The binder covers a patch of helices and loops on barstar, the RNase (barnase) inhibitor, here from Micromonospora. The patch mixes charged and polar side chains with a tryptophan and several aliphatic residues.

Target sequence: MTVCRDAAPELPGATVLSGATARTRPALFAALAGALTLPAHLGSTWDALSDVLRDRLDAGPLTLLIIDAGELLVDEPTGQYALLFAVFGDLATSAPHPLRVVLHGASPADR

Starting nanobody (VHH): EVQLVESGGGLVQAGGSLRLSCVASGITISDHDMAWYRQPPGNERDWVATIPRRLIAYADSVKGRFTVSRDNAKNTLYLQMNSLEPEDTATYYCWDGDERIWGQGTLVTVSS

Backbone model:
């Protein structure tokens, strides 16, 4: 997983998600479902998200560009941001195709 | 109506162990992302651990010392705390991430 501090990267084929639309877990799940055309009955748990993203990674590699990343999950209790990246990390090492996550507009100090 | 009730807190010497319980009613905990948080005196509430059914995650400060688990038959979430340090002193809260509801908390005091 990569944090970009300067200009937004040009990432051909990347799925773009705004942290501004994903300030809570329900909002994040809805944004991901829309951006990735996930099943309409996507569950609301972290296990459900992990399962659905793993199924997506069966079909091929996935690059997520998250803009406004400083706003991602900021309305959740602390630790939920870290848990999201635990999910991404697990998928990156265990899924059949690569997952690449690029954060833009994030500052570690904003957390 | 959803309720979470923590118990098992108390005073313990450094190096000791405690097991916290969170009994849930109004939900089935096996269907929810459950978590433990703690609030040290005078500080903000910090994440301790999250337990979805399969993907368990811990804060770095507690890895290897704390273990979360659940007993679905009793609808109860547990936090086993070993090798306790004075820095672990806090009020410990159970949290339901789906209902977004906190328990009332249970105080753990670790003395040196």
């Amino acid at each position: 997983m990569t944090v970009c501090r300067d200009a937004a990267p040009e990432l051909p084929g990347a799925t773009v998600l705004s942290g501004a639309t994903a300030r809570t877990r329900p909002a994040l799940f809805a944004a991901l479902a829309g951006a990735l055309t996930l099943p309409a009955h996507l569950g609301s748990t972290w296990d459900a998200l992990s399962d659905v993203l793993r199924d997506r990674l069966d079909a091929g590699p996935l690059t997520l560009l998250i803009i406004d990343a400083g706003e991602l999950l900021v309305d959740e209790p602390t630790g939920q941001y870290a848990l999201l990246f635990a999910v991404f990390g697990d998928l990156a090492t265990s899924a059949p195709h690569p997952l690449r996550v690029v954060l833009h507009g994030a500052s570690p100090a904003d957390r | 109506e959803v309720q979470l009730v923590e118990s098992g807190g108390g005073l313990v010497q450094a190096g000791g162990s405690l097991r916290l319980s969170c009994v849930a009613s109004g939900i089935t905990i096996s269907d929810h992302d459950m978590a433990w948080y703690r609030q040290p005196p005078g500080n903000e509430r910090d994440w301790v651990a999250t337990i979805p059914r399969r993907l368990i995650a811990y804060a770095d400060s507690v890895k290897g010392r704390f273990t979360v688990s659940r007993d679905n038959a009793k609808n109860t979430l547990y936090l086993q705390m070993n090798s306790l340090e004075p820095e672990d002193t806090a009020t410990y809260y159970c949290w339901d991430g789906d209902e977004r509801i906190w328990g009332q908390g249970t105080l753990v005091t670790v003395s040196s």

On the target, R25, W46, D47 and the stretch from Q80 to D90 lie in helices, while S44, T45 and D75 through G79 lie in loops. Numbering is sequential along each chain, with no antibody scheme. All structures and binding effects here come from computation rather than measurement. Each mutant is made from, and compared with, the best design so far, called the parent.

Bottom line on D33H: poorer predicted binding. The edit replaces an acid in CDR1 with a larger, mostly neutral ring. Neither the starting design nor the mutant can be placed reliably on the target, so no contacts explain the loss. D33 stays.

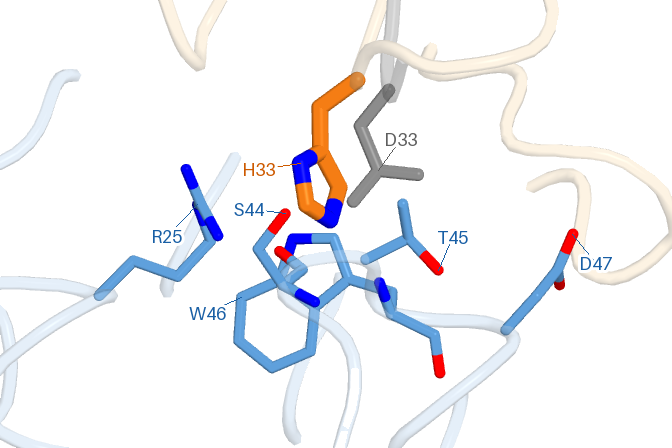
D33H is shown with the old side chain gray, the new one orange, and target residues R25, S44, T45, W46 and D47 blue. Only one of the repeated predictions is pictured each time, with dashes for its possible hydrogen bonds; only those that persist from model to model count as bonds in the text.

The R53E+A57L mutant is predicted to bind more strongly than the parent. A defined pose appears, in which E53 of CDR2 makes a backbone hydrogen bond to target D47, and L57 rests against target L83 and A86. Leucine plausibly reaches a nonpolar surface that alanine cannot, though neither edit can be credited alone. Both are carried forward.

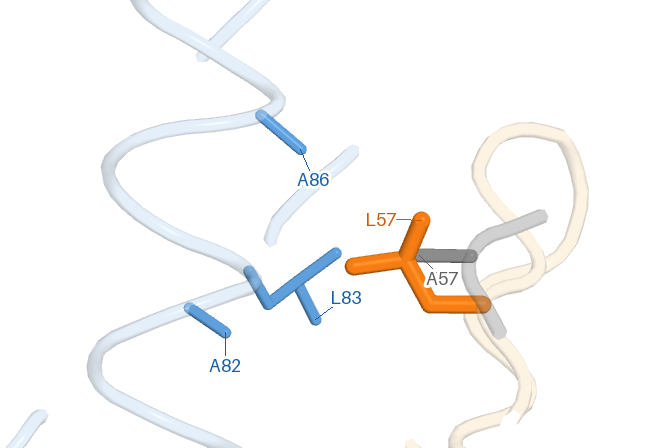
A57L is shown beside target A82, L83 and A86.

In terms of predicted binding, E53K+W95F makes the binder inferior to the parent. There, E53 bonds through its backbone to target D47, and W95 of CDR3 lies against target P77 and Q80. The mutant has no dependable pose. The smaller ring may cover that surface less well, but the charge reversal could also contribute.

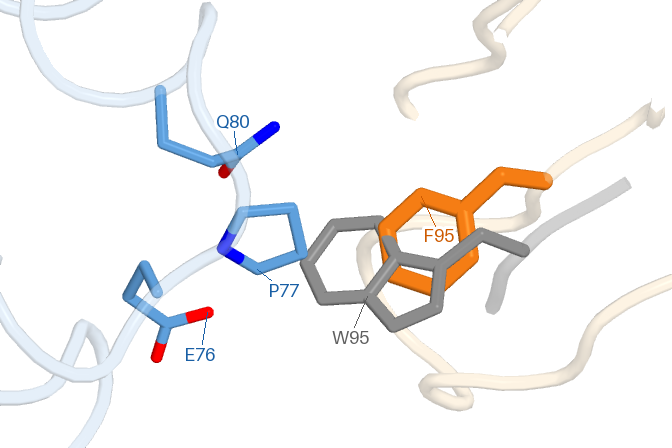
W95F is shown with target E76, P77 and Q80.

With D33I+R100Q, the binder's modelled hold on the target loosens sharply, and its placement becomes uncertain. In the parent, D33 forms a salt bridge with target R25, sits against T45 and W46, and hydrogen-bonds to the W46 backbone. R100 in CDR3 pairs with target E76 and bonds to the backbone of target D75. Both edits remove a paired charge, so either could be costly.

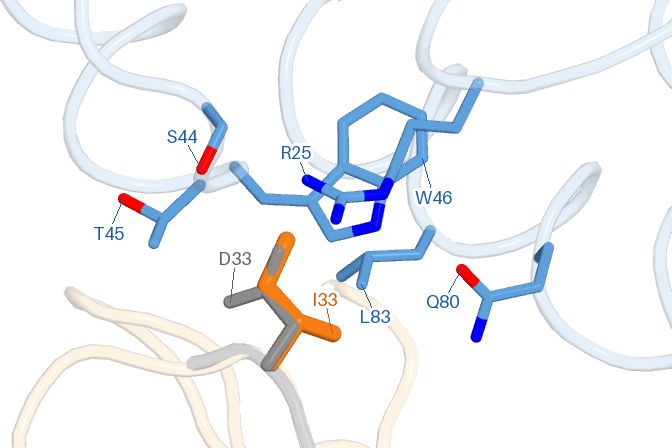
D33I is laid onto the parent's pose near target R25, T45 and W46.

With D33Y+D98N in place, predicted binding falls steeply, and no clear pose remains. The parent's D33 and D98, the latter in CDR3, both form salt bridges with target R25, and D98 also hydrogen-bonds to target S44. Taking both acids from that arginine while adding a bulky ring may be more than the site tolerates.

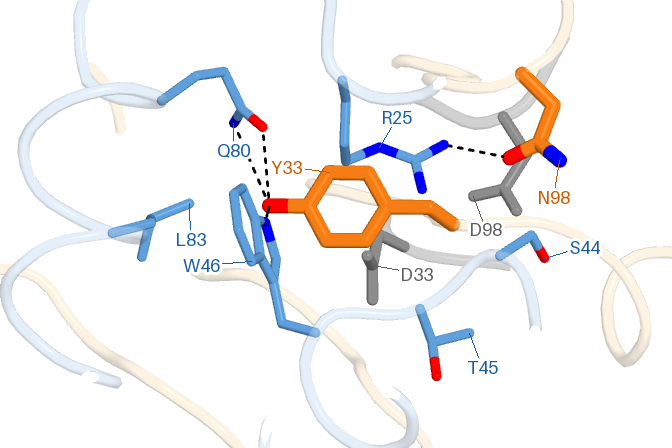
D33Y+D98N is shown around target R25, S44, T45 and W46.

Bottom line on G97N: much poorer predicted binding. In the parent, this CDR3 glycine hydrogen-bonds through its backbone to target R25. The mutant finds no settled position, perhaps because asparagine crowds that close approach or changes the shape of the loop.

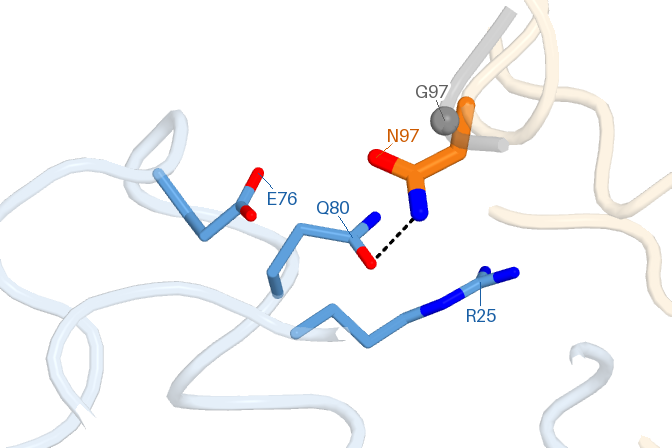
G97N appears with target R25, E76 and Q80.

The R100L mutant is computed to bind far less strongly than the parent, and its pose is unresolved. Leucine can replace neither the salt bridge to target E76 nor the hydrogen bond to the backbone of target D75. This single edit suggests that the acidic loop needs a positive partner.

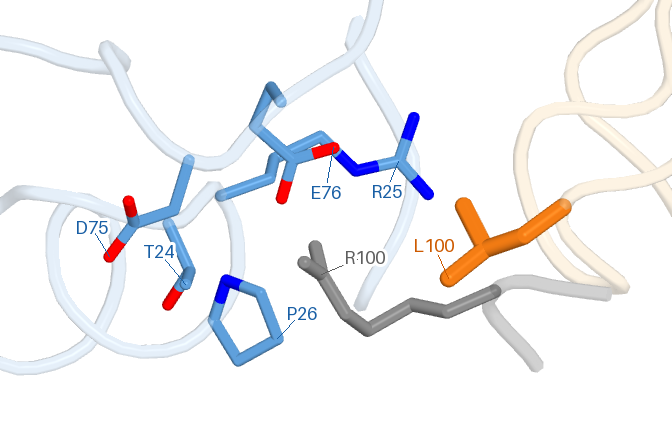
R100L is shown near target R25, D75 and E76.

In terms of expected binding, D33T+L57S leaves the binder far inferior to the parent, with no reliable placement. Threonine lacks the charge that D33 offers target R25, and serine lacks the nonpolar bulk that L57 sets against target L83 and A86. Either loss could account for the result.

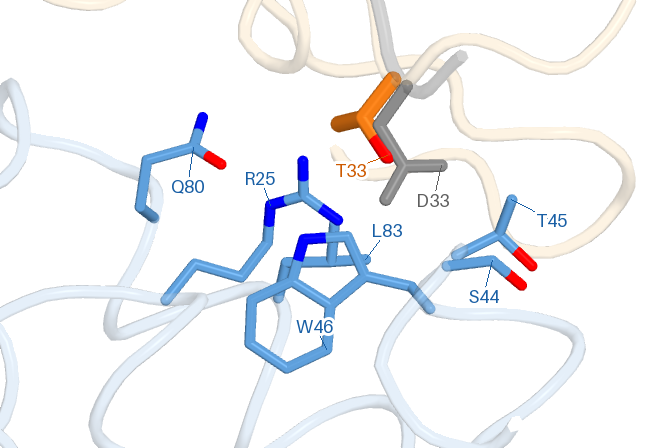
D33T is shown among target R25, S44, T45 and W46.

With R54N, the binder's predicted hold loosens. The parent's R54, in CDR2, rests on and hydrogen-bonds to target D47 and forms a salt bridge with target D51, whereas asparagine only grazes D47. Binder L55 gains contact with target V87, but binder D33 now sits near the like charge of target D47. The polar costs seem to outweigh the added packing.

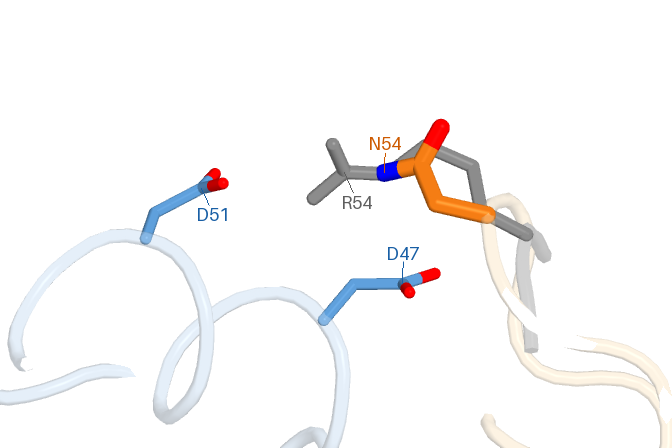
R54N in the binder is shown with target D47 and D51.

With H32F+G97T in place, computed binding falls. Position 32 in CDR1 only brushes target T45, before and after. Threonine at 97 loses glycine's backbone hydrogen bond and makes just glancing contact with target R25 and Q80. Its branched side chain may fit poorly, although an effect of F32 cannot be excluded.

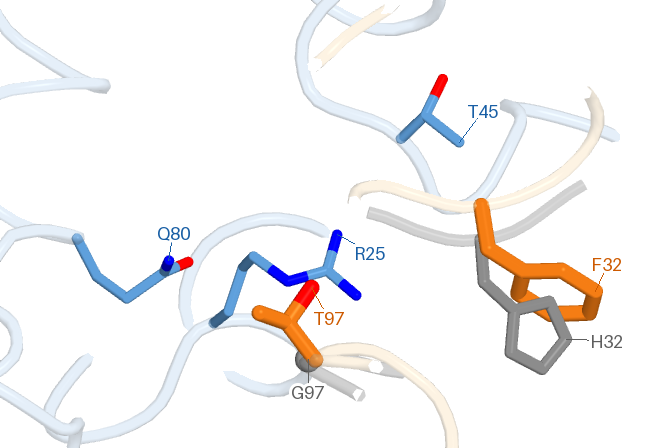
H32F+G97T appears beside target R25, T45 and Q80.

Bottom line on D98N: improved predicted binding. The salt bridge to target R25 becomes a hydrogen bond, the bond to target S44 persists, and another forms to the S44 backbone. An amide can donate as well as accept hydrogen bonds, which may suit this loop better. The edit is carried forward, and it points to D33Y as the likely problem in D33Y+D98N.

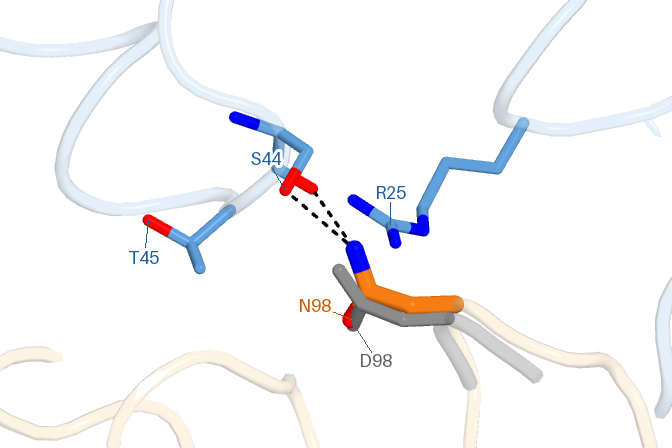
D98N is shown with target R25, S44 and T45.

The P52L+G97A mutant is predicted to bind more strongly than the parent. In CDR2, L52 keeps proline's contact with target W46 but not with L83, while A97 trades the backbone bond to target R25 for a light touch. These local losses do not explain the gain, which may come from shifts elsewhere. Framework Y37 gains a hydrogen bond to target Q80, and binder L55 reaches target D90. Binder R54 leaves target D47 and comes near the target's own R54, a like charge. Both edits are carried forward.

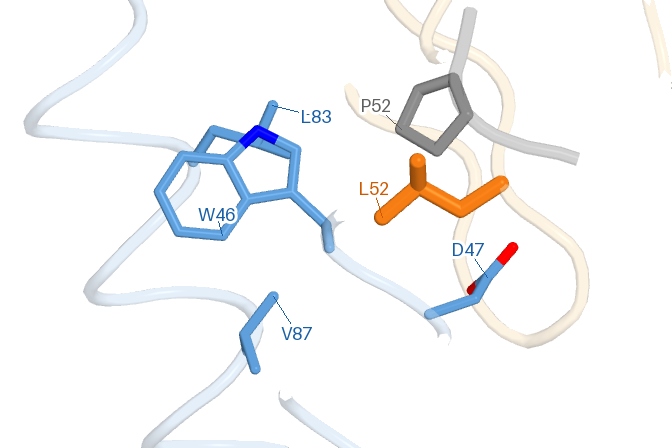
P52L is shown against target W46, D47, L83 and V87.

In terms of predicted binding, D33E+R54N makes the binder far inferior to the parent, and no trustworthy pose emerges. Glutamate keeps the charge of D33, but its extra length may spoil the fit to target R25 and the W46 backbone. Asparagine cannot form the salt bridge that binder R54 now makes with target D90. Since R54N was unfavorable in an earlier parent, the blame cannot go to D33E alone.

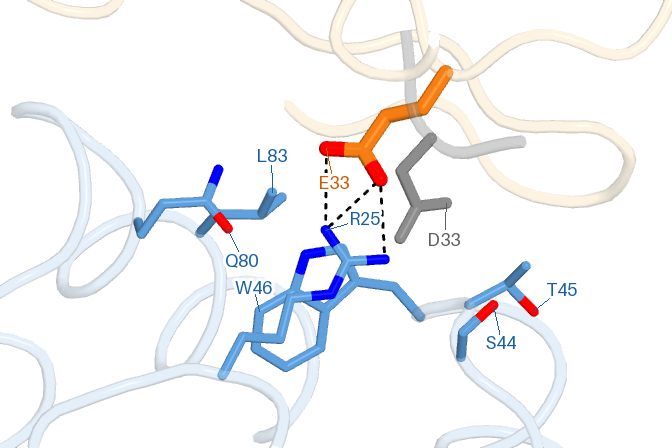
D33E appears with target R25, S44, T45 and W46.

With L55F+L57F, the modelled hold loosens greatly, and the pose is no longer defined. The parent's CDR2 leucines lie along a target helix, L55 on A86, V87 and D90, and L57 on L83 and A86. Phenylalanine is also nonpolar, so size or shape is the likelier difficulty.

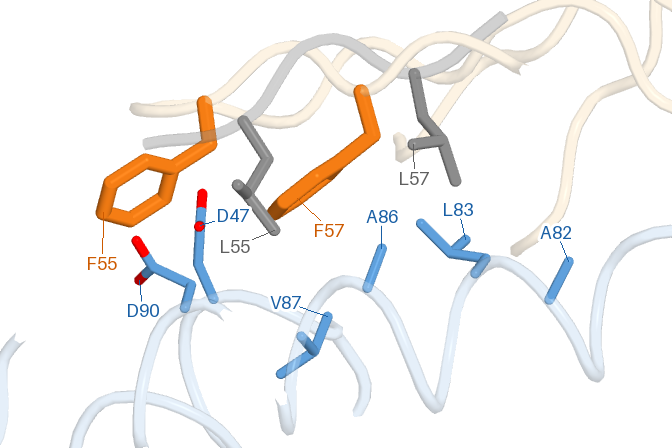
L55F+L57F is shown along target L83, A86, V87 and D90.

With D33F+L52R in place, predicted binding drops far below the parent's. The mutant cannot be positioned with confidence. Phenylalanine removes the acid that pairs with target R25, and arginine brings a long, charged chain to where leucine meets target W46. Both are plausible mismatches.

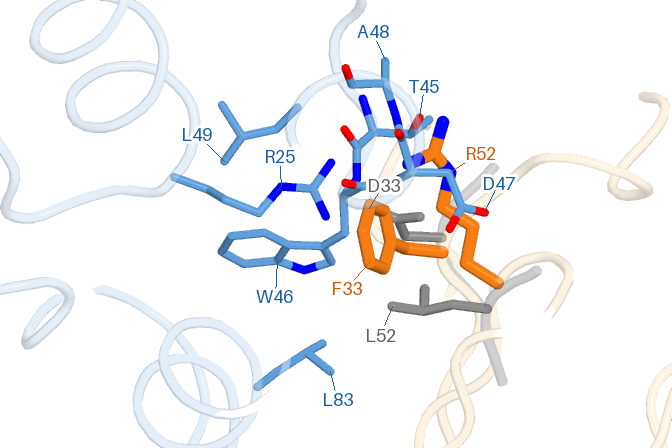
D33F+L52R is laid onto the parent's pose near target R25, T45, W46 and D47.

Bottom line on L52Y+L55I: much poorer computed binding, without a settled pose. Tyrosine may be too large for the place L52 occupies against target W46. Isoleucine branches closer to the backbone than leucine and could disturb the fit of position 55 on target A86, V87 and D90.

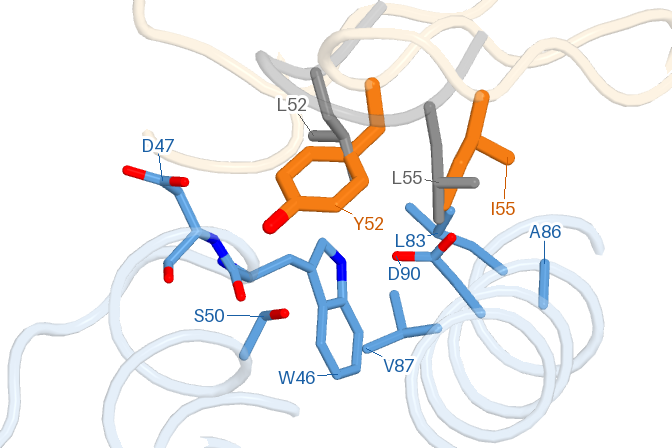
L52Y+L55I is shown with target W46, A86, V87 and D90.

The L55D mutant is expected to bind far less strongly than the parent, and its placement is uncertain. An acid replaces the leucine that covers target A86, V87 and D90. It probably both forfeits nonpolar packing and is repelled by D90.

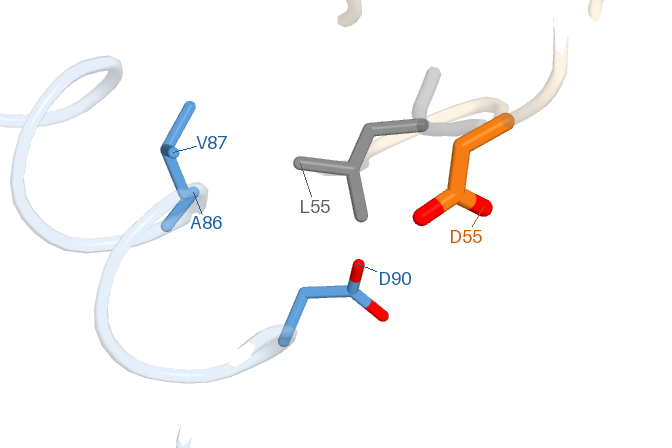
L55D appears beside target A86, V87 and D90.

In terms of modelled binding, D31G+L52V leaves the binder far inferior to the parent, with no clear pose. D31 in CDR1 only skims target T45, so its contacts explain little, though glycine could make the loop more flexible. Valine may be too short to meet target W46 as L52 does.

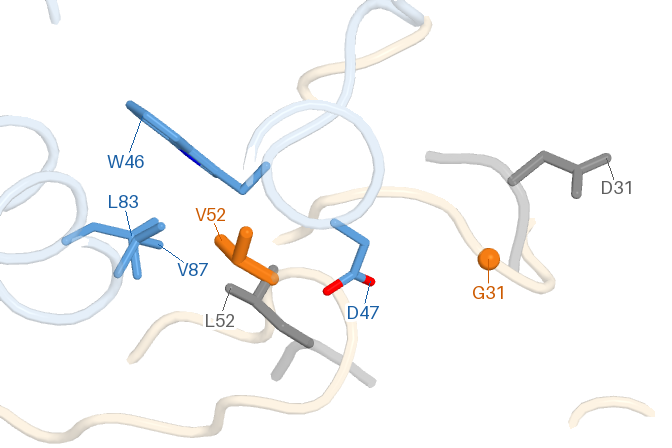
D31G+L52V is laid onto the parent's pose near target W46, D47, L83 and V87.

With L55F+A97Y, the predicted hold weakens severely, and no dependable pose is found. Aromatic rings replace the leucine on target A86, V87 and D90 and the alanine that just reaches target R25. Crowding at either position would agree with the earlier mutants, but the two effects cannot be separated.

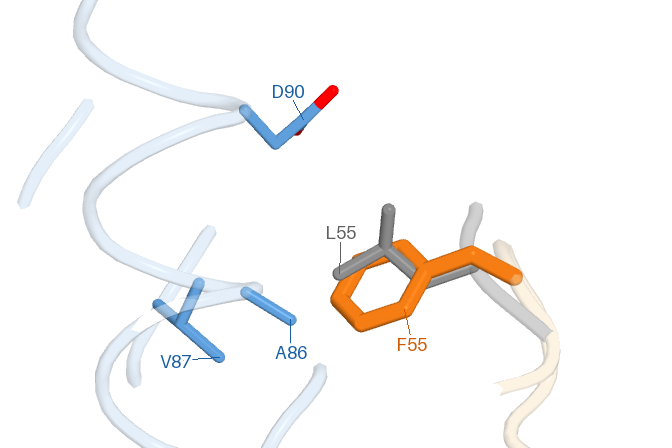
L55F is shown with target A86, V87 and D90.

The best design overall is the starting nanobody with P52L+R53E+A57L+G97A+D98N. It is predicted to bind far better than the start, and its interface is modelled with moderate confidence.

Final sequence: EVQLVESGGGLVQAGGSLRLSCVASGITISDHDMAWYRQPPGNERDWVATILERLILYADSVKGRFTVSRDNAKNTLYLQMNSLEPEDTATYYCWDANERIWGQGTLVTVSS

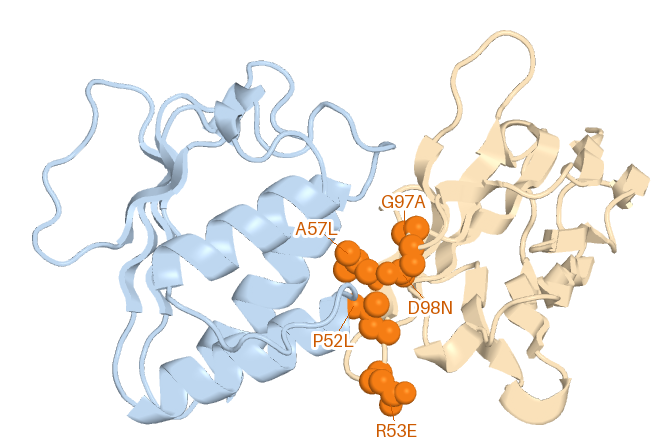
The whole final complex shows the target in pale blue, the binder in pale orange, and side chains that differ from the start as orange spheres.

The predictions favor a binder that meets the target's R25 and its S44 to W46 segment with compact polar groups: aspartate at 33 and asparagine at 98, with glycine or alanine at 97. Every mutant that replaces D33 fares worse, although most carry a second edit. Arginine is favored at binder position 100, opposite target E76, and at 54, within reach of a target acid. Binder E53 bonds through its backbone and lies near the like charge of target D47, so the value of its acid is unproven.

Over target W46 and the helix from L83 to D90, the predictions favor leucines at binder positions 52, 55 and 57, of which only 55 is tested alone. Binder W95 and the unedited framework residues Y37, W47 and W102 cover target P77 through Q80. The changes to avoid, as modelled, are losing the charge at 33, 54 or 100, putting an acid at 55, and going beyond alanine in size at 97. Paired edits also argue, less directly, against aromatic rings in place of the three leucines.